The target was a PilZ domain-containing protein from Pseudovibrio: MSESDSATETSERRRVRRRRTLKEGRIVFASQSMVFDCVIRDLSDFGARLKMETTIDIPDEFTLYLVHLRQRVQTEVRWRTADTLGVEFVGEKETVSSLMKI

The starting binder was a nanobody, numbered sequentially along its chain: QWQLVESGGGLVQAGGSLRLSCTASGFTFSDYAFGWYRQTAGNEREWVAFISHRGRTRYADSVKGRFTISRDNAKNTVYLQMNSLKPEDTAVYYCATSDLFSPDPDRFLYYWGQGTPVTVSS

This is the structural model for those sequences.
Amino acid sequence: MSESDSATETSERRRVRRRRTLKEGRIVFASQSMVFDCVIRDLSDFGARLKMETTIDIPDEFTLYLVHLRQRVQTEVRWRTADTLGVEFVGEKETVSSLMKI
Amino acid sequence: QWQLVESGGGLVQAGGSLRLSCTASGFTFSDYAFGWYRQTAGNEREWVAFISHRGRTRYADSVKGRFTISRDNAKNTVYLQMNSLKPEDTAVYYCATSDLFSPDPDRFLYYWGQGTPVTVSS
Repeated sequence: MSESDSATETSERRRVRRRRTLKEGRIVFASQSMVFDCVIRDLSDFGARLKMETTIDIPDEFTLYLVHLRQRVQTEVRWRTADTLGVEFVGEKETVSSLMKI
Repeated sequence: QWQLVESGGGLVQAGGSLRLSCTASGFTFSDYAFGWYRQTAGNEREWVAFISHRGRTRYADSVKGRFTISRDNAKNTVYLQMNSLKPEDTAVYYCATSDLFSPDPDRFLYYWGQGTPVTVSS
């Protein structure tokens, strides 16, 4: 029996990498009083990997602005390193009519 | 290694119901979010529903109120209950997950199953 033929086709489907990006993100919390810039390194329908100078001041929940898409979404942090966050999208993406300039 | 297997598709009359299952293996199921997608011939896959690791759900506007995504962590299974089916729901349905919830930079971002076909007759 050749699971390899099935596995090869399944492996190609399993190896779907989301495009690595260098897109601008903005992390917003505390009733929009706190804003941090980040780089969106990976983006999917499930979440994102965000790069920044430091993760120390970033809470476990925040609104993420996907600046290039003019959208925002509620997020939860699933893991963090000194300069990187993995976040899960936990709300609906909302289109924003104007970019934040705070 | 990582496997997602969809089942439960078939032929159903408009207005009917179907329940799809997606059984996962090769990872710690309870740590992962899952989604259902669908695809018709000649088109890109369309997102349908999402369930977070904590059970929070999101739906595409076209299926809200008719479809329900759920999970059973004890059985490593995600479900899509599809009610009030319409001919436009005809598609191959795929489940998917993402390893964005691991800091390992060598992991893939998406894992997909092979799909289960659904046909809704008018």

All structures and binding effects described here were predicted, and none was measured.

## Round 1

P103→Y/L109→Y, both in the binder's CDR3, was expected to leave affinity about unchanged. Y103 kept the proline's contact with target W79 and also reached T81. Y109 lay against target R15, V16 and R17, where leucine had found no steady partner. The extra contact brought no clear benefit, so the starting design remained the incumbent.

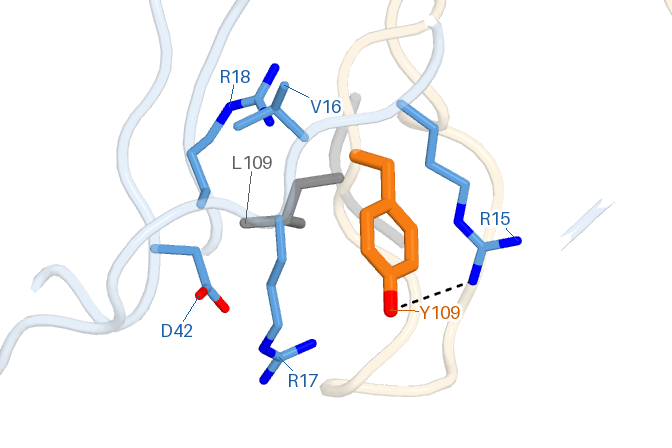
L109→Y near target R15, V16 and R17, with the old side chain gray, the new one orange and target residues blue. Each close-up shows one of several predicted models, with close polar atoms joined by dashes; the text counts only contacts that most of the models share.

## Round 2

F34→Y/R58→Y/Y110→R, one mutation in each CDR, was expected to reduce affinity sharply and was discarded. The variant could not be placed reliably on the target. In the incumbent, binder F34 only grazed target F46, but R58 and Y110 both hydrogen-bonded to the backbone of target D45, and Y110 rested on target S44 and F46. Trading that ring for a flexible, charged chain may have contributed.

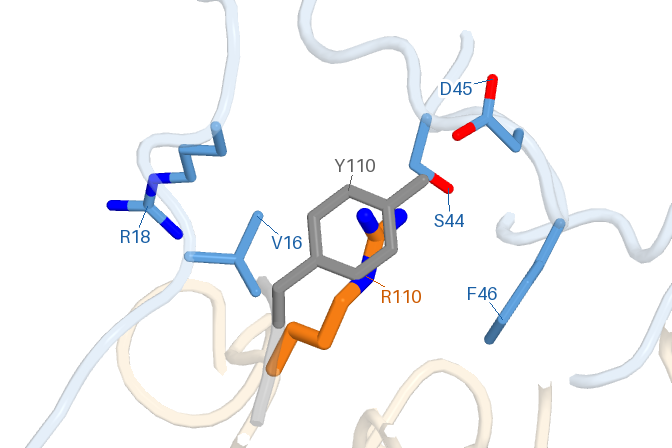
Y110→R beside target S44, D45 and F46.

## Round 3

The CDR3 pair F101→L/F108→Q was expected to enhance affinity and became the incumbent. L101 kept the contact with target R78 but gave up E88, while Q108 lost the phenylalanine's contact with target R15. The binder shifted, bringing its A96 against target F46, its L100 against target E88 and its R107 into a salt bridge with target D42. Since the mutated residues themselves lost contacts, the benefit may have come from this repositioning.

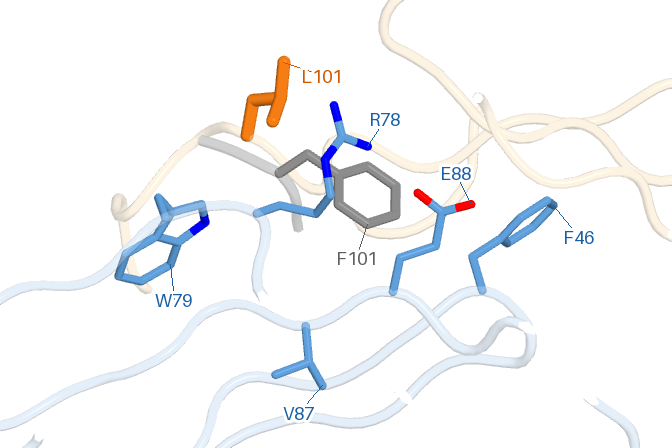
F101→L with target R78, W79 and E88.

## Round 4

With F50→Y/Y110→I, in CDR2 and CDR3, affinity was expected to fall, and the incumbent stayed. Y50 still met target F46 but no longer F89. I110 only brushed target R14 to V16, giving up the tyrosine's packing against target S44 and F46 and its hydrogen bonding to D45. Binder R107 also lost its salt bridge. Isoleucine has neither a flat ring nor a hydroxyl, a plausible part of the cost.

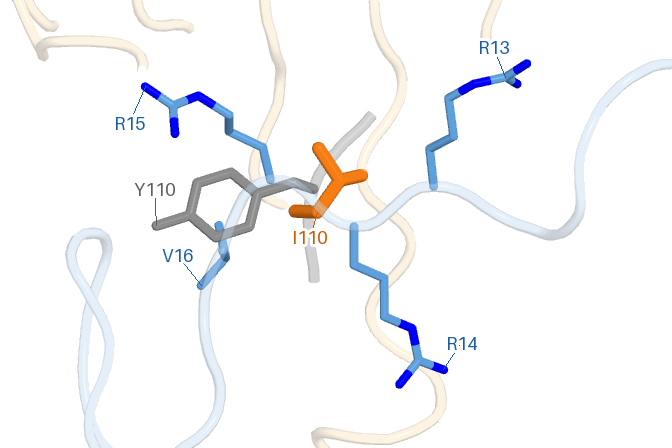
Y110→I near target R14, R15 and V16.

## Round 5

R58→K/T97→M, in CDR2 and CDR3, was expected to reduce affinity greatly and was dropped. No dependable complex emerged. Binder R58 had hydrogen-bonded to the target backbone at D45 and G91, whereas T97 had hardly reached target F46. Lysine keeps arginine's charge but not its hydrogen-bonding geometry, and methionine needs more room than threonine. The contacts did not reveal which mattered.

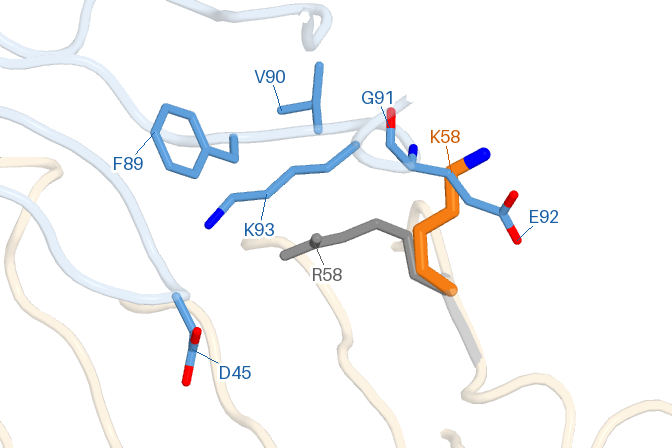
R58→K with target D45, G91 and E92.

## Round 6

A33→P/S98→N/R107→P, spanning CDR1 and CDR3, was expected to enhance affinity, and all three were carried forward. P33 settled against target F46 and E88, which alanine had only skimmed. N98 stayed against target F46 and added a hydrogen bond to S44. P107 replaced the salt bridge to target D42 with packing, while removing a positive charge from beside target R49. Closer fit, less repulsion and stiffer loops could each have helped.

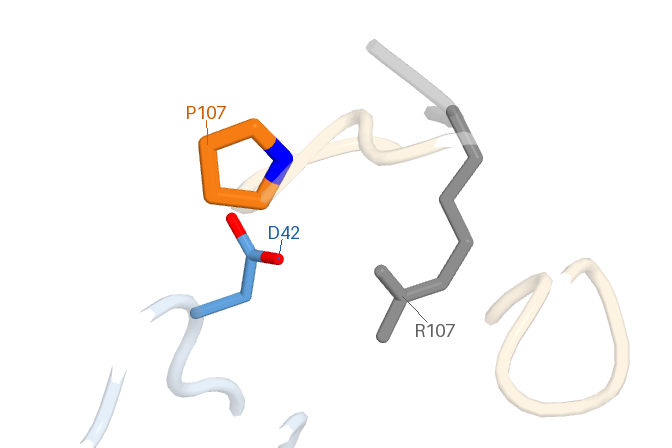
R107→P beside target D42.

## Round 7

R54→H/R56→N/T97→F, in CDR2 and CDR3, was expected to reduce affinity and was not kept. H54 formed a hydrogen bond with target E76 in place of arginine's salt bridge, and N56 lost the hydrogen bond to the backbone of target V90. F97, like threonine, scarcely met target F46. The binder shifted, gaining some contacts and losing others. Histidine is mostly uncharged, so it probably complemented the target's glutamate less well.

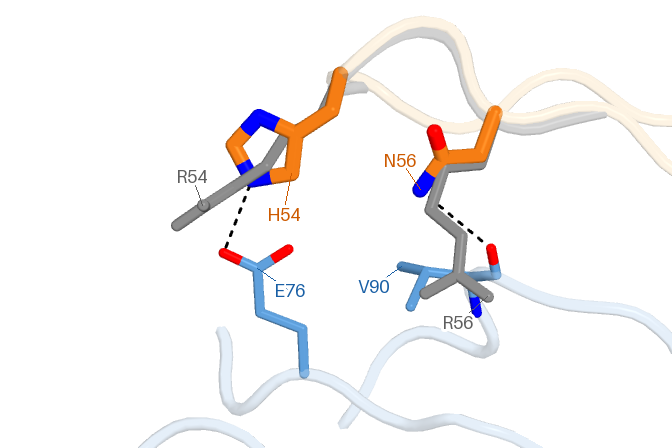
R54→H/R56→N with target E76 and V90.

## Round 8

For A96→W/L100→W/P103→Y, all in CDR3, a large reduction in affinity was expected, leaving the incumbent in place. The variant had no trustworthy placement. Binder L100 had fitted against target R78 and E88, with a backbone hydrogen bond to W79, and binder A96 had sat near target F46. Because P103→Y had been tolerated in round 1, crowding by one or both tryptophans seemed the likelier cause.

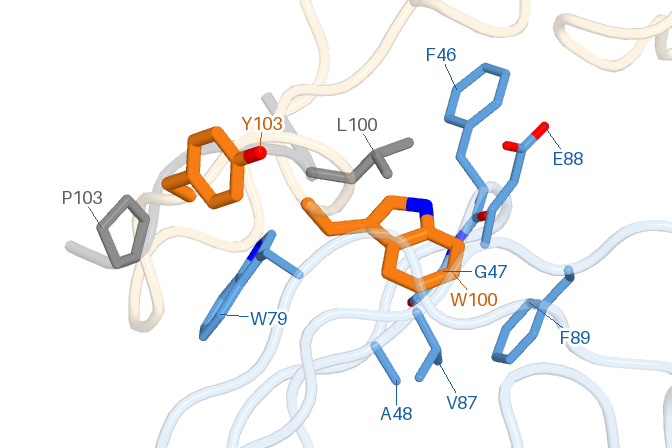
L100→W/P103→Y near target G47, W79 and E88.

## Round 9

R58→N/D106→E/Q108→F, in CDR2 and CDR3, was expected to enhance affinity and gave a new incumbent. The binder shifted, and F108 spread across target D42, L43, S44, G47, A48 and R49, with a backbone hydrogen bond to R18. E106 engaged target R17 and R49, where aspartate had made no lasting contact, and N58 retained contact with target E92. Binder D99 also gained a salt bridge to target R49.

The starting design had carried F108 too, but there it lay against target R15. The same side chain could evidently play a different role once the surrounding loop had changed.

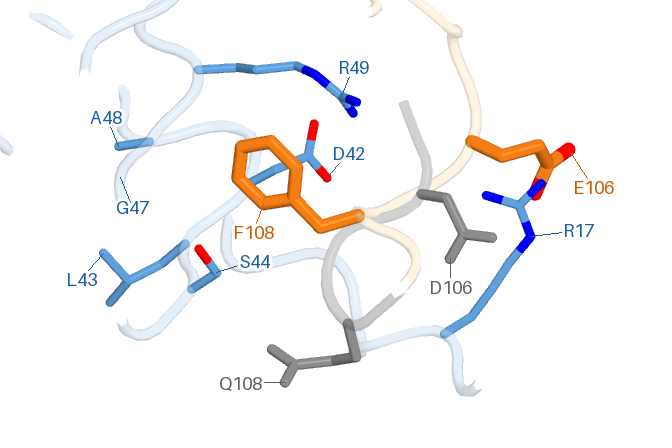
D106→E/Q108→F with target R17, D42 to S44 and G47 to R49.

## Round 10

The CDR2 pair F50→Y/S52→R was expected to reduce affinity severely and was set aside. No convincing bound arrangement was found. Binder F50 had leaned on target F46, and the small S52 had sat at the edge of target E88 and V90. Arginine may have been too long despite the nearby acid, or the added hydroxyl may have disturbed the aromatic contact.

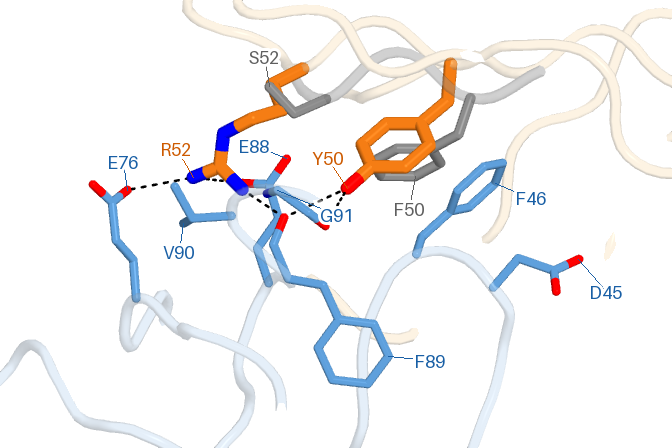
F50→Y/S52→R near target F46, E88 and V90.

## Round 11

D31→T/G35→F/Y110→N, in CDR1 and CDR3, was expected to cut affinity steeply, so the incumbent stood. The variant's position on the target was uncertain. Asparagine was unlikely to reproduce the tyrosine's reach across target R18, S44, D45 and F46, and replacing glycine with phenylalanine may have crowded target F46. Binder D31 had made a backbone hydrogen bond to target R78, which might have depended less on its side chain.

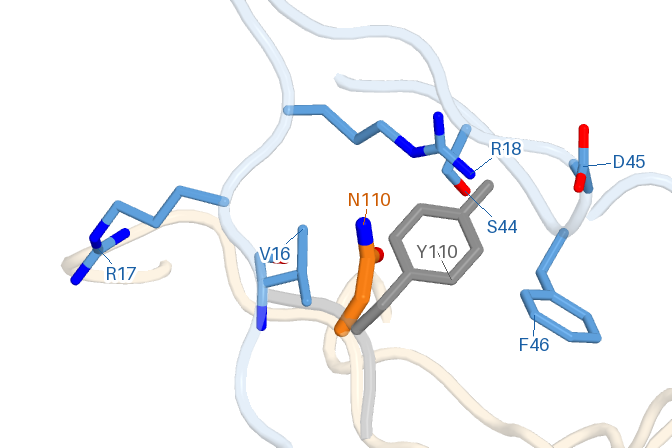
Y110→N with target R18, S44, D45 and F46.

## Round 12

F34→S/L101→F/E106→K, in CDR1 and CDR3, was expected to reduce affinity greatly and was rejected. S34 still grazed target F46 and F101 still met target R78, but K106 lost the packing against target R17. Binder D99 lost its salt bridge to target R49, and binder P107 its contacts with target R17 and R20. Lysine may have suited this arginine-rich surface poorly. Position 34 usually points into a nanobody's core, so serine could also have loosened the fold.

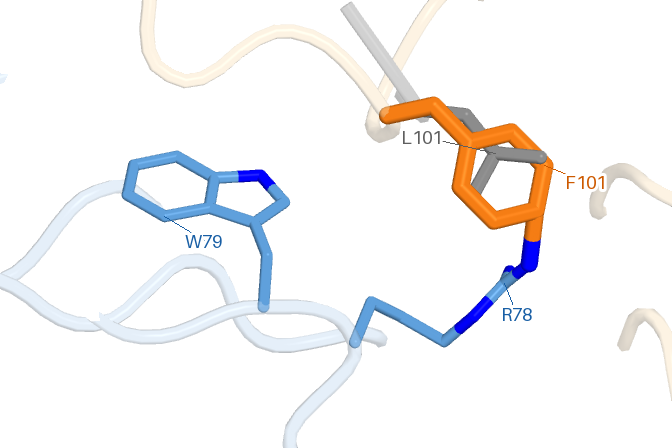
L101→F beside target R78 and W79.

## Round 13

P33→D/R54→E added acids to CDR1 and CDR2 and was expected to reduce affinity sharply. Neither was retained, and no reliable complex was obtained. Binder P33 had nestled against target F46 and E88, while R54 had paired with target E76. Both mutations thus put negative charge where a target glutamate had been close, making repulsion a reasonable inference.

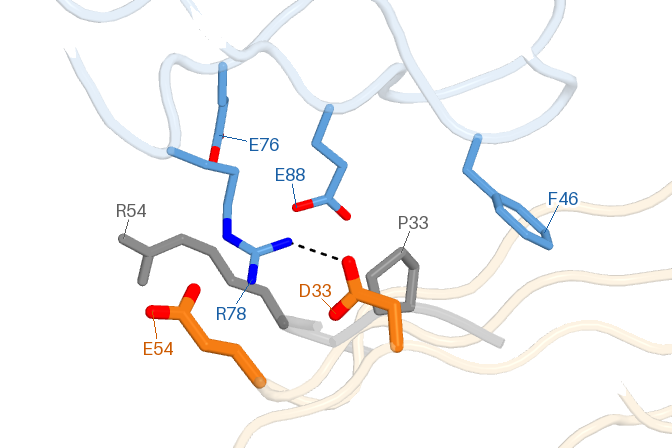
P33→D/R54→E with target F46, E76 and E88.

## Round 14

From F108→I/Y110→F, both in CDR3, a large loss of affinity was expected, and the incumbent was kept. The variant could not be positioned with confidence. Branched isoleucine probably could not cover the target surface from D42 to R49 as the flat ring had. F110 lacked the hydroxyl available for hydrogen bonding to target D45. Either change, though conservative on paper, might have been responsible.

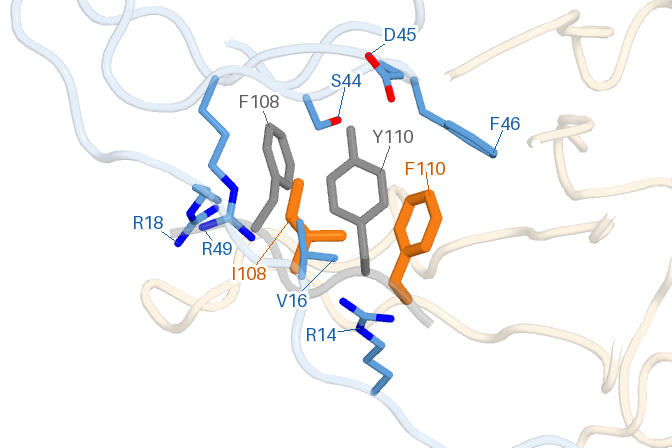
F108→I/Y110→F near target S44, D45, F46 and R49.

## Round 15

R56→S/E106→T, in CDR2 and CDR3, was expected to enhance affinity and became the incumbent. S56 preserved the hydrogen bond to the backbone of target V90 without arginine's packing. T106 left target R17 and R49 to pack against and hydrogen-bond with D42. Binder P107 and F108 lost contacts with target R17, R18 and R20, suggesting that those were dispensable. A short, neutral hydrogen-bond donor plausibly suited the target's aspartate.

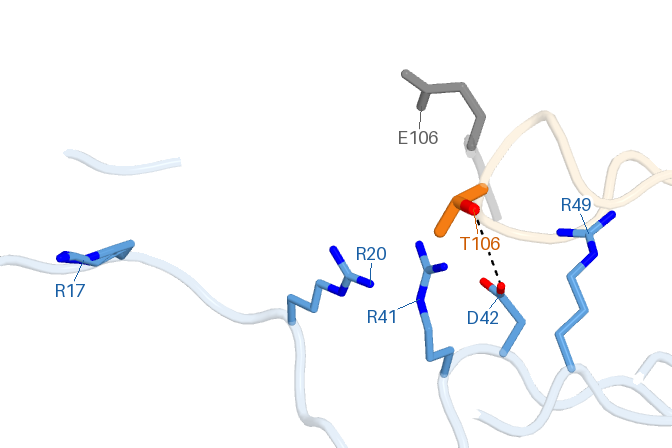
E106→T with target R17, D42 and R49.

## Round 16

D31→Q/S52→N/Y110→A, touching every CDR, was expected to reduce affinity greatly and was not adopted. Q31 added a hydrogen bond to target R78, and N52 gained contacts with target E88 and F89. However, A110 abandoned target S44, D45 and F46, the binder shifted, and its D99 lost the salt bridge to target R49. The new contacts apparently could not offset these losses.

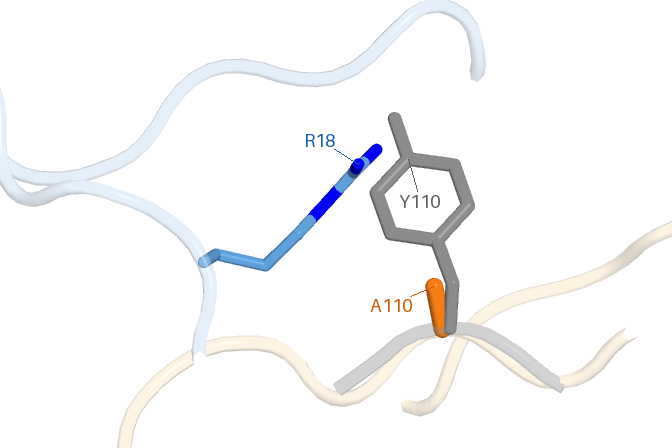
Y110→A near target R18.

## The final design and what the target wants

The best design came from round 15, with predicted affinity far above that of the start: QWQLVESGGGLVQAGGSLRLSCTASGFTFSDYPFGWYRQTAGNEREWVAFISHRGSTNYADSVKGRFTISRDNAKNTVYLQMNSLKPEDTAVYYCATNDLLSPDPTPFLYYWGQGTPVTVSS

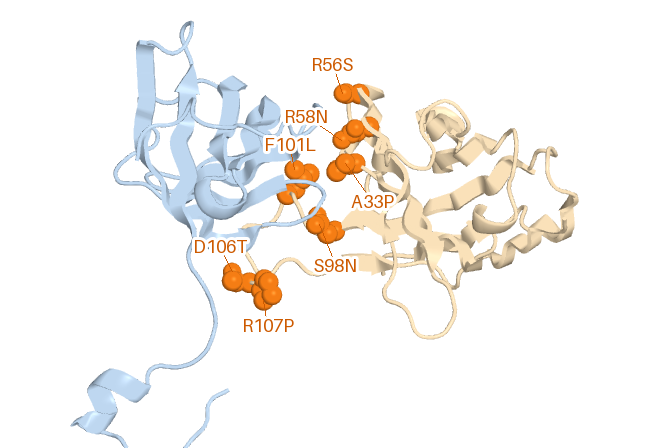
The whole final complex, with the target pale blue, the binder pale orange and side chains that differ from the start as orange spheres.

Its net mutations were A33→P/R56→S/R58→N/S98→N/F101→L/D106→T/R107→P. Every round changed several residues, so preferences at single positions remain inferences.

The predictions favored a binder that enclosed the target's D42 to R49 segment, especially F46. Binder P33, F50, N98 and Y110 surrounded that ring, with Y37 and Y110 hydrogen-bonding to target D45. Alongside them, the preferred CDR3 offered a flat aromatic at 108, a small polar residue at 106, proline at 107 and an acid at 99 facing target R49.

Against target R78, W79 and E88, the predictions favored leucines at binder positions 100 and 101, supported by D31, H53 and P103. Positive residues at binder positions 54 and 64 matched target E76 and E92, while smaller polar residues sufficed at 56 and 58.

The predictions disfavored every variant that replaced binder Y110, F50 or R54. They also argued against bulky residues at binder positions 35, 96, 97 and 100, acids facing the target's glutamates, and positive charge beside target R49.